# Fitting a nanobody to a PEGA domain-containing protein

A loop phenylalanine stands out on the target, a PEGA domain-containing protein, offering a binder a broad, nonpolar ring to gather around. The sequence shown may be a single domain of that protein.

Target: MWMSADAYVNQAPSAGAPARRAEPVTPSDTVDLTTYAKALYLGSGGDLTVIPASGGSAVTLKAHAPGYAPIQVRRVLATGTTATFIVALSD

Starting nanobody: EVQLVESGGGLVQPGRSLTLSCAASGSISDLDFLGWYRQAPGKQRELVAAIINGVPQYADSVKGRFTISRDNAKNSIYLQMNSLRPEDTALYYCARTDLFHGNLPYWGQGTQVTVSS

In silico complex, binder last:
Amino acid sequence: MWMSADAYVNQAPSAGAPARRAEPVTPSDTVDLTTYAKALYLGSGGDLTVIPASGGSAVTLKAHAPGYAPIQVRRVLATGTTATFIVALSD
Amino acid sequence: EVQLVESGGGLVQPGRSLTLSCAASGSISDLDFLGWYRQAPGKQRELVAAIINGVPQYADSVKGRFTISRDNAKNSIYLQMNSLRPEDTALYYCARTDLFHGNLPYWGQGTQVTVSS
Repeated sequence: MWMSADAYVNQAPSAGAPARRAEPVTPSDTVDLTTYAKALYLGSGGDLTVIPASGGSAVTLKAHAPGYAPIQVRRVLATGTTATFIVALSD
Repeated sequence: EVQLVESGGGLVQPGRSLTLSCAASGSISDLDFLGWYRQAPGKQRELVAAIINGVPQYADSVKGRFTISRDNAKNSIYLQMNSLRPEDTALYYCARTDLFHGNLPYWGQGTQVTVSS
């Protein structure tokens, strides 16, 4: 029986395709994510303050439910973020 | 499908320790989000500890007292609970989450922890 394999390793990822990497996030007011996130996952909900991948001012998503946050993000700020167990999903 | 079964709960006095175990029916080495959750009577289920891509994280209410760990050889996840308090009384669950497909955790029966004098 063949073990599971990565059927998509040789395909260019699209913006709409599911993410392929997951890394825990330490929120920071000064440091961008090493790889911009395609989306975030929140293990516990709360306020989520981010700088979108497009740049600009930080935006706060108030009282975000636990689970998937479908926003492309360059930074998750410590100030204004009360959500926890945050995971950055990327390609 | 990997199934996770909790055990190790019981009645303990405040200040004491207890270790919860979570046995998996298959390999857990490739799972990116493995968590321990708890639900106290009349409250919502909350995440207390998780291993996210191999990195342990904790809720503030248990940080410094609880330790999550994984033993891939035994296909097991553990929660070491030290300095237990009455507010830790809850039904404890272990669960996995498929981060890449956005699924909610799948829940088992849980194991009861009661901290009382």

All structures and binding outcomes here come from computation, not measurement. Residues are numbered sequentially along each chain, without an antibody numbering scheme. Each step makes one or more replacements in the baseline, the best design so far.

At the start, the binder's Leu47, Ala50, Ile52, Gln57 and Ala59 surround that target ring, Phe85. Binder Phe33 and Leu99 rest on target Tyr41 and Val87, while binder Phe100 lies along the target stretch from Ala19 to Ala22.

## The face around target Tyr41 and Phe85

Step 1 combines Phe33Trp in CDR1 with Tyr58Trp and Ala59Ser in CDR2, and the variant's affinity is estimated to be lower than the baseline's. The replacements enlarge the ring on target Tyr41 and Val87 and alter the side chains beside target Phe85. No reliable binding arrangement emerges, so the cause is unclear, and the baseline stays.

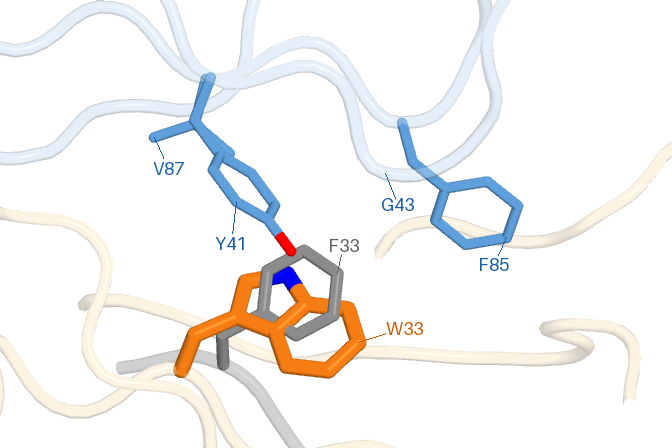
Phe33Trp near target Tyr41, Gly43, Phe85 and Val87, with the old side chain gray, the new one orange and target residues blue. These views use one predicted model apiece and draw its polar contacts as dashes; a bond that most other predictions lack is treated as absent in the text.

In step 2, grafting Gln57Tyr, Thr97Ile and Phe100Leu onto the baseline greatly loosens its predicted grip. Beforehand, Gln57 in CDR2 meets target Phe85, while in CDR3 Thr97 meets target Tyr41 and Phe100 covers target Ala19 to Ala22. The variant cannot be placed with confidence, and no single replacement can be blamed.

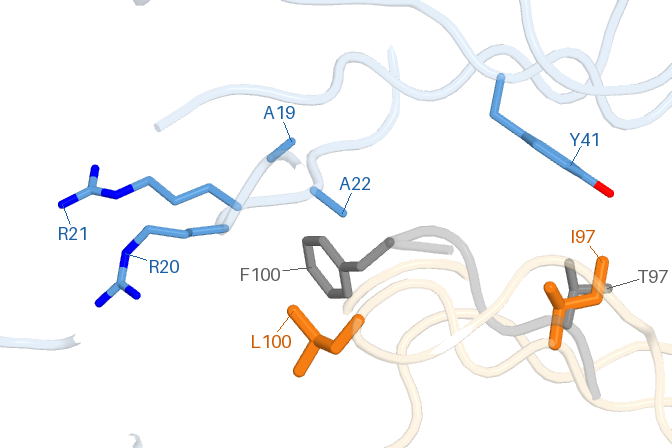
Phe100Leu and Thr97Ile, laid onto the earlier pose, with target Ala19 to Ala22 and Tyr41.

Given Asn53Lys in step 3, the variant is expected to fall far short of the baseline. In CDR2, Asn53 hydrogen-bonds to target Glu23 and the backbone of Ala22. Lysine might seem a natural partner for glutamate, but its modelled complex is uncertain. A short, neutral amide may suit this spacing better than a long, charged chain.

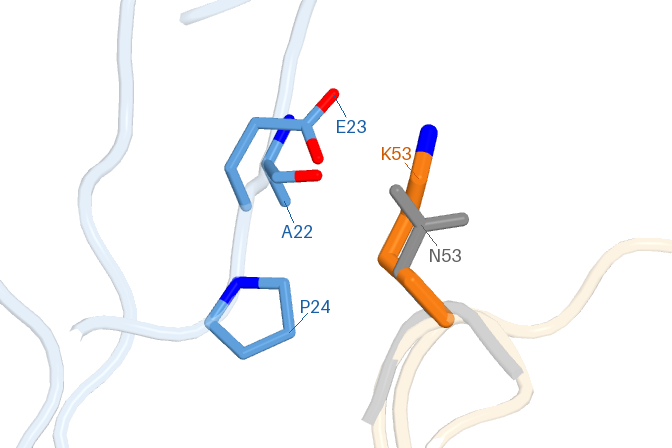
Asn53Lys beside target Ala22, Glu23 and Pro24.

Step 4 tests Phe33Trp alone, which performs far worse than the baseline in the prediction. Phenylalanine's fit against target Tyr41 and Val87 gives way to no dependable arrangement, suggesting that the larger indole lacks room. The contacts do not explain why the loss is milder in step 1. The starting design remains the baseline.

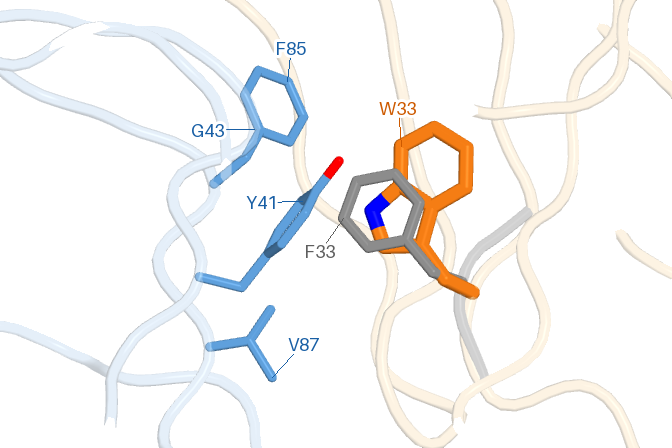
Phe33Trp, laid onto the earlier pose, with target Tyr41, Gly43, Phe85 and Val87.

## CDR3 and the edges of the interface

If Gly102Phe is applied in step 5, predicted binding goes up. Glycine at this CDR3 position has no lasting contact, whereas phenylalanine lies against target Tyr68, plausibly burying surface between the rings. Binder Leu99 gains a backbone hydrogen bond to Tyr68 and contact with target Leu89. Binder Gln57 bonds to the backbone of target Ile86, although Ile52 leaves target Phe85. This variant becomes the baseline.

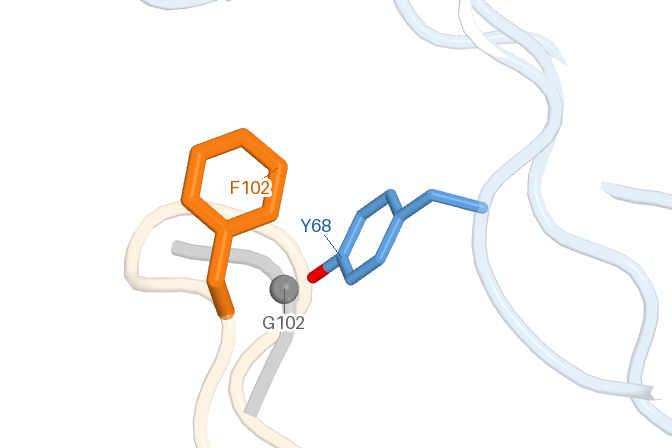
Gly102Phe beside target Tyr68.

With Leu31Gly, His101Met and Phe102Glu introduced in step 6, computed affinity falls. Leu31 in CDR1 only grazes target Arg20, His101 has no regular partner, and none of the new residues holds a contact. The packing on target Tyr68 disappears, as does binder Gln57's hydrogen bond. Trading a ring for a charge is a likely cause, though it is not isolated here.

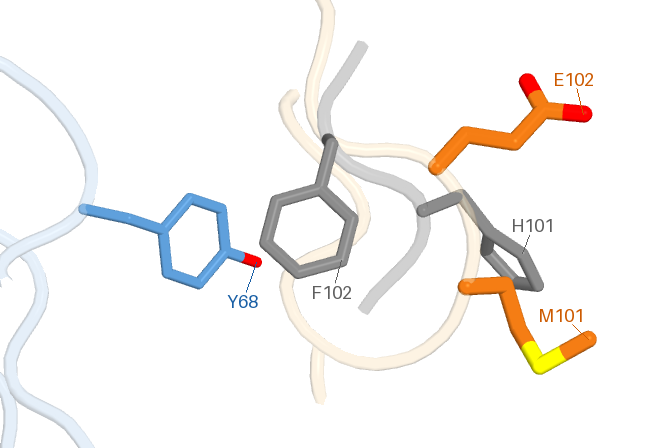
Phe102Glu and His101Met with target Tyr68.

In step 7, the Tyr58Thr variant's affinity is estimated to be close to the baseline's. Either side chain at this CDR2 position merely brushes target Phe85, so the tyrosine ring appears to add little. Binder Gln57 loses its bond to target Ile86 without evident cost. The baseline keeps Tyr58.

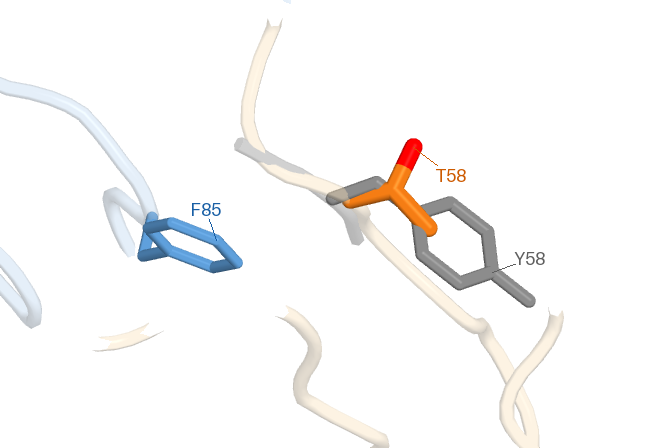
Tyr58Thr beside target Phe85.

Grafting His101Ile onto the baseline in step 8 leaves its modelled grip about the same. Neither residue at this CDR3 position engages the target steadily, and a more hydrophobic side chain presumably gains nothing without a surface to cover. His101 stays.

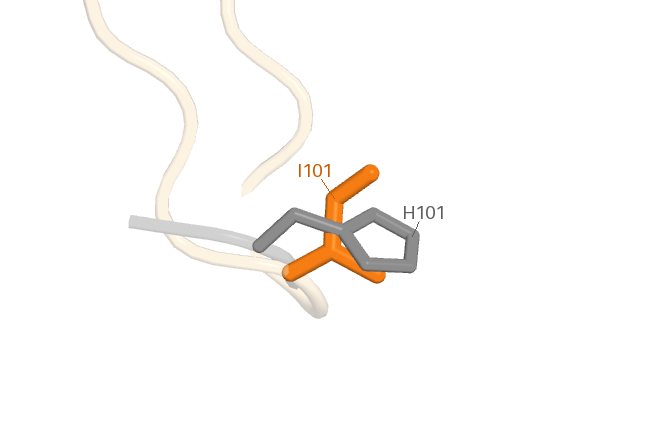
His101Ile, with no target residue near enough to be drawn.

## Along target Ala19 to Thr26 and its surroundings

Given Asn53Leu in step 9, the variant is expected to fall short of the baseline. Asn53 now only skims target Ala22 and Glu23. Leucine settles against Ala22, and the binder shifts. New contacts form, including binder Ile52 with target Tyr41, but Phe33 leaves target Val87, Ile52 leaves target Pro24, and Leu99 loses its bond to target Tyr68. The local gain seems to cost more elsewhere.

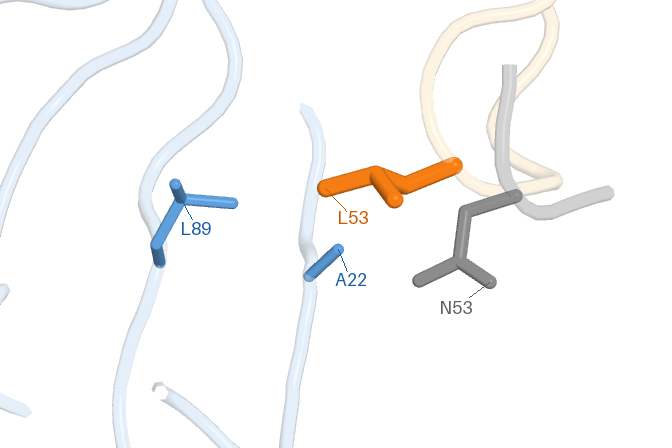
Asn53Leu with target Ala22 and Leu89, the old binder laid onto the new pose.

Step 10 brings together Asp30Ser, Phe100Leu and Pro105Asp, and the variant is predicted to perform on par with the baseline. Position 30 in CDR1 and position 105 in CDR3 have no stable contact before or after. At position 100, coverage of target Ala19 to Ala22 narrows to Arg20. The effects may be small or may cancel, and the set is not adopted.

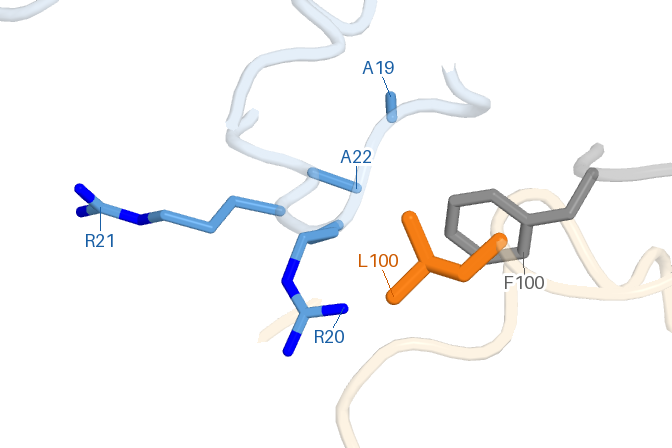
Phe100Leu beside target Ala19, Arg20, Arg21 and Ala22.

If Asp98Tyr is applied in step 11, predicted binding drops sharply. Asp98 makes only glancing contact with target Tyr68, yet the variant has no trustworthy placement. Direct contacts do not account for this. The aspartate may help shape CDR3, or the bulky ring may disturb the loop.

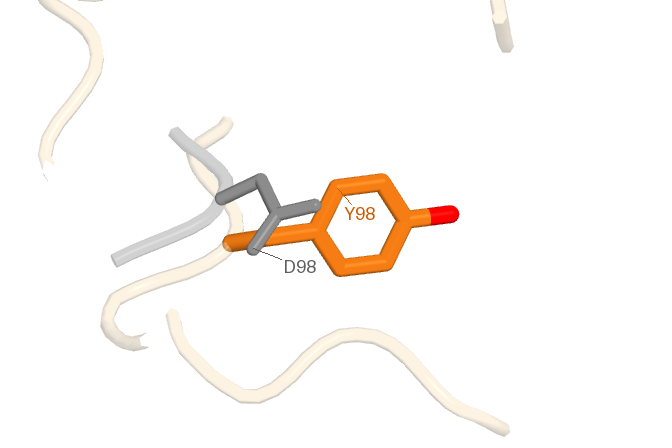
Asp98Tyr, with no target residue close enough to appear.

With Gln57Arg introduced in step 12, computed affinity falls. Both residues lean on target Phe85, but arginine hydrogen-bonds to target Thr26 instead of the Ile86 backbone. Since step 7 loses the Ile86 bond harmlessly, arginine's length or charge is the likelier problem. The baseline is still the design from step 5.

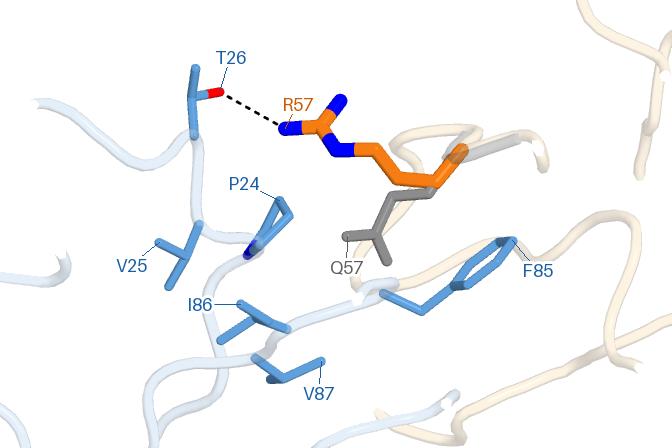
Gln57Arg among target Pro24 to Thr26 and Phe85 to Val87.

Step 13 makes Phe100Leu alone, and affinity is estimated to be higher than the baseline's. Leucine still covers target Ala19 to Ala22 and adds a backbone-to-backbone hydrogen bond with Ala19. Binder Leu99, His101 and Phe102 gain packing on target Tyr68, Pro18 and Ala39 respectively, although Gln57 and Leu99 lose their hydrogen bonds. The smaller side chain may let CDR3 seat more closely, a benefit apparently masked by the accompanying replacements in step 10. Leu100 joins Phe102 in the baseline.

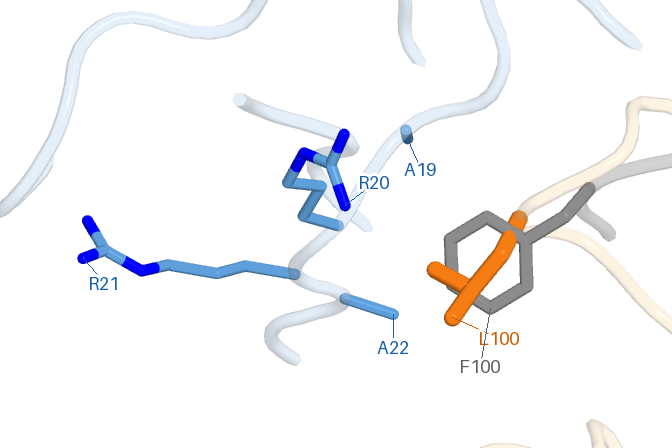
Phe100Leu along target Ala19 to Ala22.

## The binder loops between target Pro18 and Tyr68

In step 14, grafting Asn53Ser, Thr97Ser and His101Leu onto the baseline greatly loosens its predicted grip. In the baseline, Asn53 lightly touches target Ala22, Thr97 grazes target Tyr41 and Tyr68, and His101 rests on target Pro18. These modest contacts do not readily explain so large a loss, and the variant's own position is unresolved.

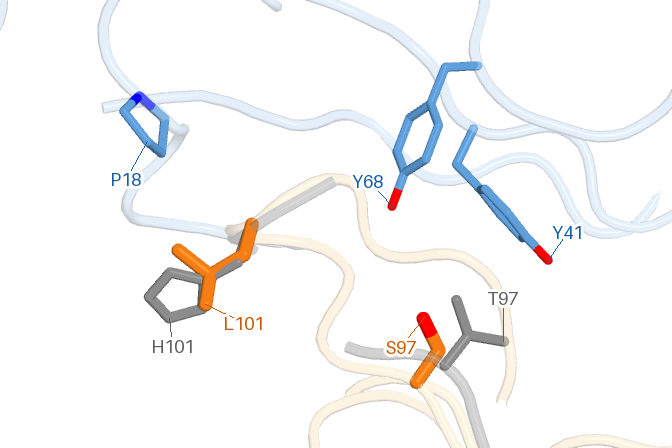
His101Leu and Thr97Ser with target Pro18, Tyr41 and Tyr68.

Given Phe33Gly, Ile52Trp and Leu100Phe in step 15, the variant is expected to bind far more weakly than the baseline. Together they remove the ring on target Tyr41 and Val87, add bulk against target Pro24 and Val87, and reverse step 13. Each could hurt, but no credible complex emerges and their shares cannot be separated.

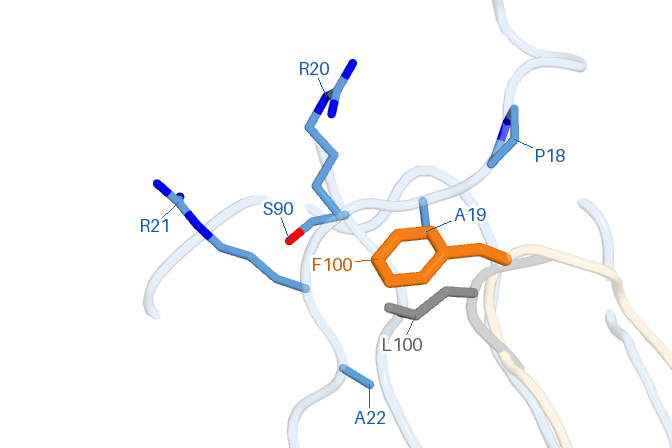
Leu100Phe, laid onto the earlier pose, with target Pro18 to Ala22 and Ser90.

In step 16, the Leu100Arg variant performs worse than the baseline in the prediction. Arginine preserves the backbone bond to target Ala19 and the packing through Ala22. Some contacts appear elsewhere, such as binder Ile52 on target Phe85, but Phe33 leaves target Val87 and Leu99 leaves target Leu89. Those losses, or positive charge beside target Arg20 and Arg21, may be responsible. The baseline is unchanged.

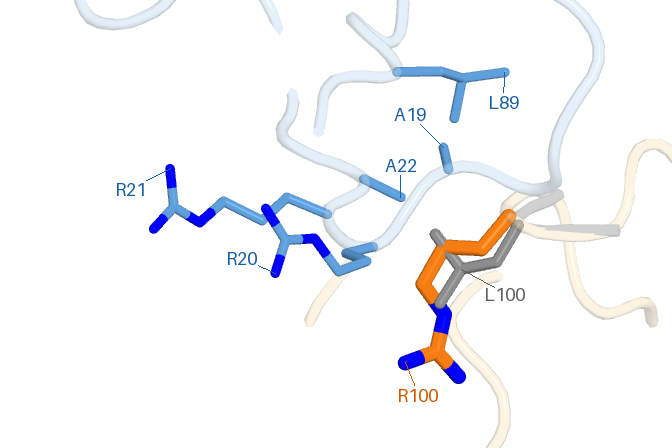
Leu100Arg with target Ala19 to Ala22 and Leu89.

If Leu100Arg, Asn103Arg and Leu104Pro are applied together in step 17, predicted binding goes up. Arg100 keeps the backbone bond to target Ala19 but gives up its packing, while binder Leu31 comes to rest on target Arg20 to Ala22. Position 103 retains its backbone bond to target Tyr68, and position 104 still has no steady contact.

Because Leu100Arg alone is unfavorable, the gain appears to depend on one or both companions. Proline restricts the backbone and might reshape CDR3, but no variant tests it separately. All three replacements enter the baseline.

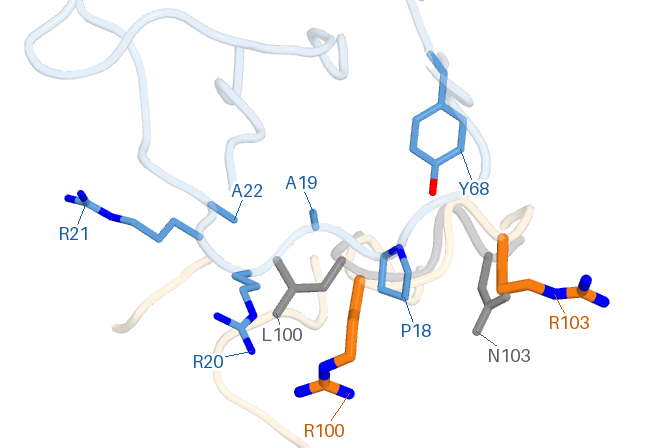
Leu100Arg and Asn103Arg with target Pro18 to Ala22 and Tyr68.

With Phe102Gly introduced in step 18, computed affinity falls steeply. In this baseline the ring nestles among target Pro18, Ala19, Lys38, Ala39, Tyr68 and Leu89. Glycine hardly reaches Tyr68, and binder Asp98 loses its backbone bond to that residue. Mirroring step 5, this suggests that the ring both fills a largely nonpolar hollow and steadies the loop. Phe102 stays.

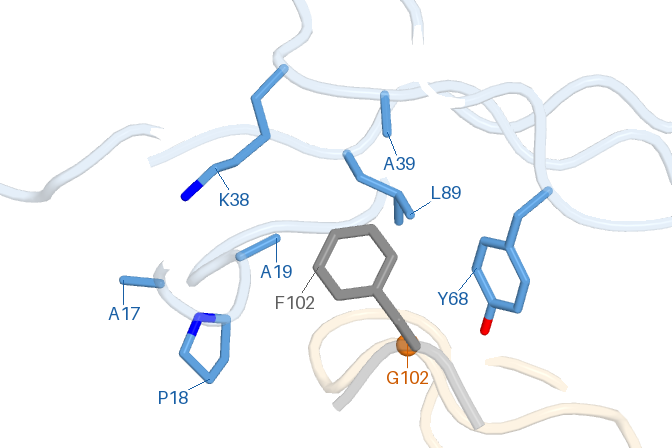
Phe102Gly among target Ala17 to Ala19, Lys38, Ala39, Tyr68 and Leu89.

## The interface as a whole

The best design overall comes from step 17 and is predicted to bind far better than the starting nanobody. It differs from the start by Phe100Arg, Gly102Phe, Asn103Arg and Leu104Pro, all in CDR3, and its interface is modelled with confidence.

Final design: EVQLVESGGGLVQPGRSLTLSCAASGSISDLDFLGWYRQAPGKQRELVAAIINGVPQYADSVKGRFTISRDNAKNSIYLQMNSLRPEDTALYYCARTDLRHFRPPYWGQGTQVTVSS

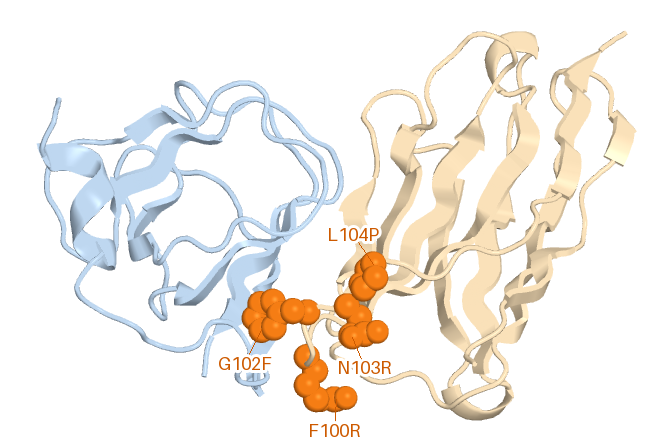
The whole final complex, with the target pale blue, the binder pale orange and the side chains that differ from the start as orange spheres.

The predictions favor a binder with closely fitted hydrophobic side chains. The clearest case is phenylalanine at binder position 102, against target Tyr68 and its neighbors. Binder Phe33 and Leu99 cover target Tyr41 and Val87, Ile52 and Val55 meet target Pro24, and Leu47, Ala50, Gln57 and Ala59 surround target Phe85. Several of these positions are never varied alone, so their roles are inferred from contacts.

Among polar residues, the predictions favor the neutral amides Asn53 and Gln57 in the binder, along with Asp98. Binder positions 98 and 103 reach target Tyr68 through their backbones, as position 100 does target Ala19, so loop shape probably matters as much as side-chain identity. At position 100, leucine is preferred to phenylalanine as a single replacement, while arginine is favored only in the company of Arg103 and Pro104.

The choices to avoid in the binder, by these predictions, are tryptophan at 33, lysine or leucine at 53, arginine at 57, tyrosine at 98 and glycine at 102.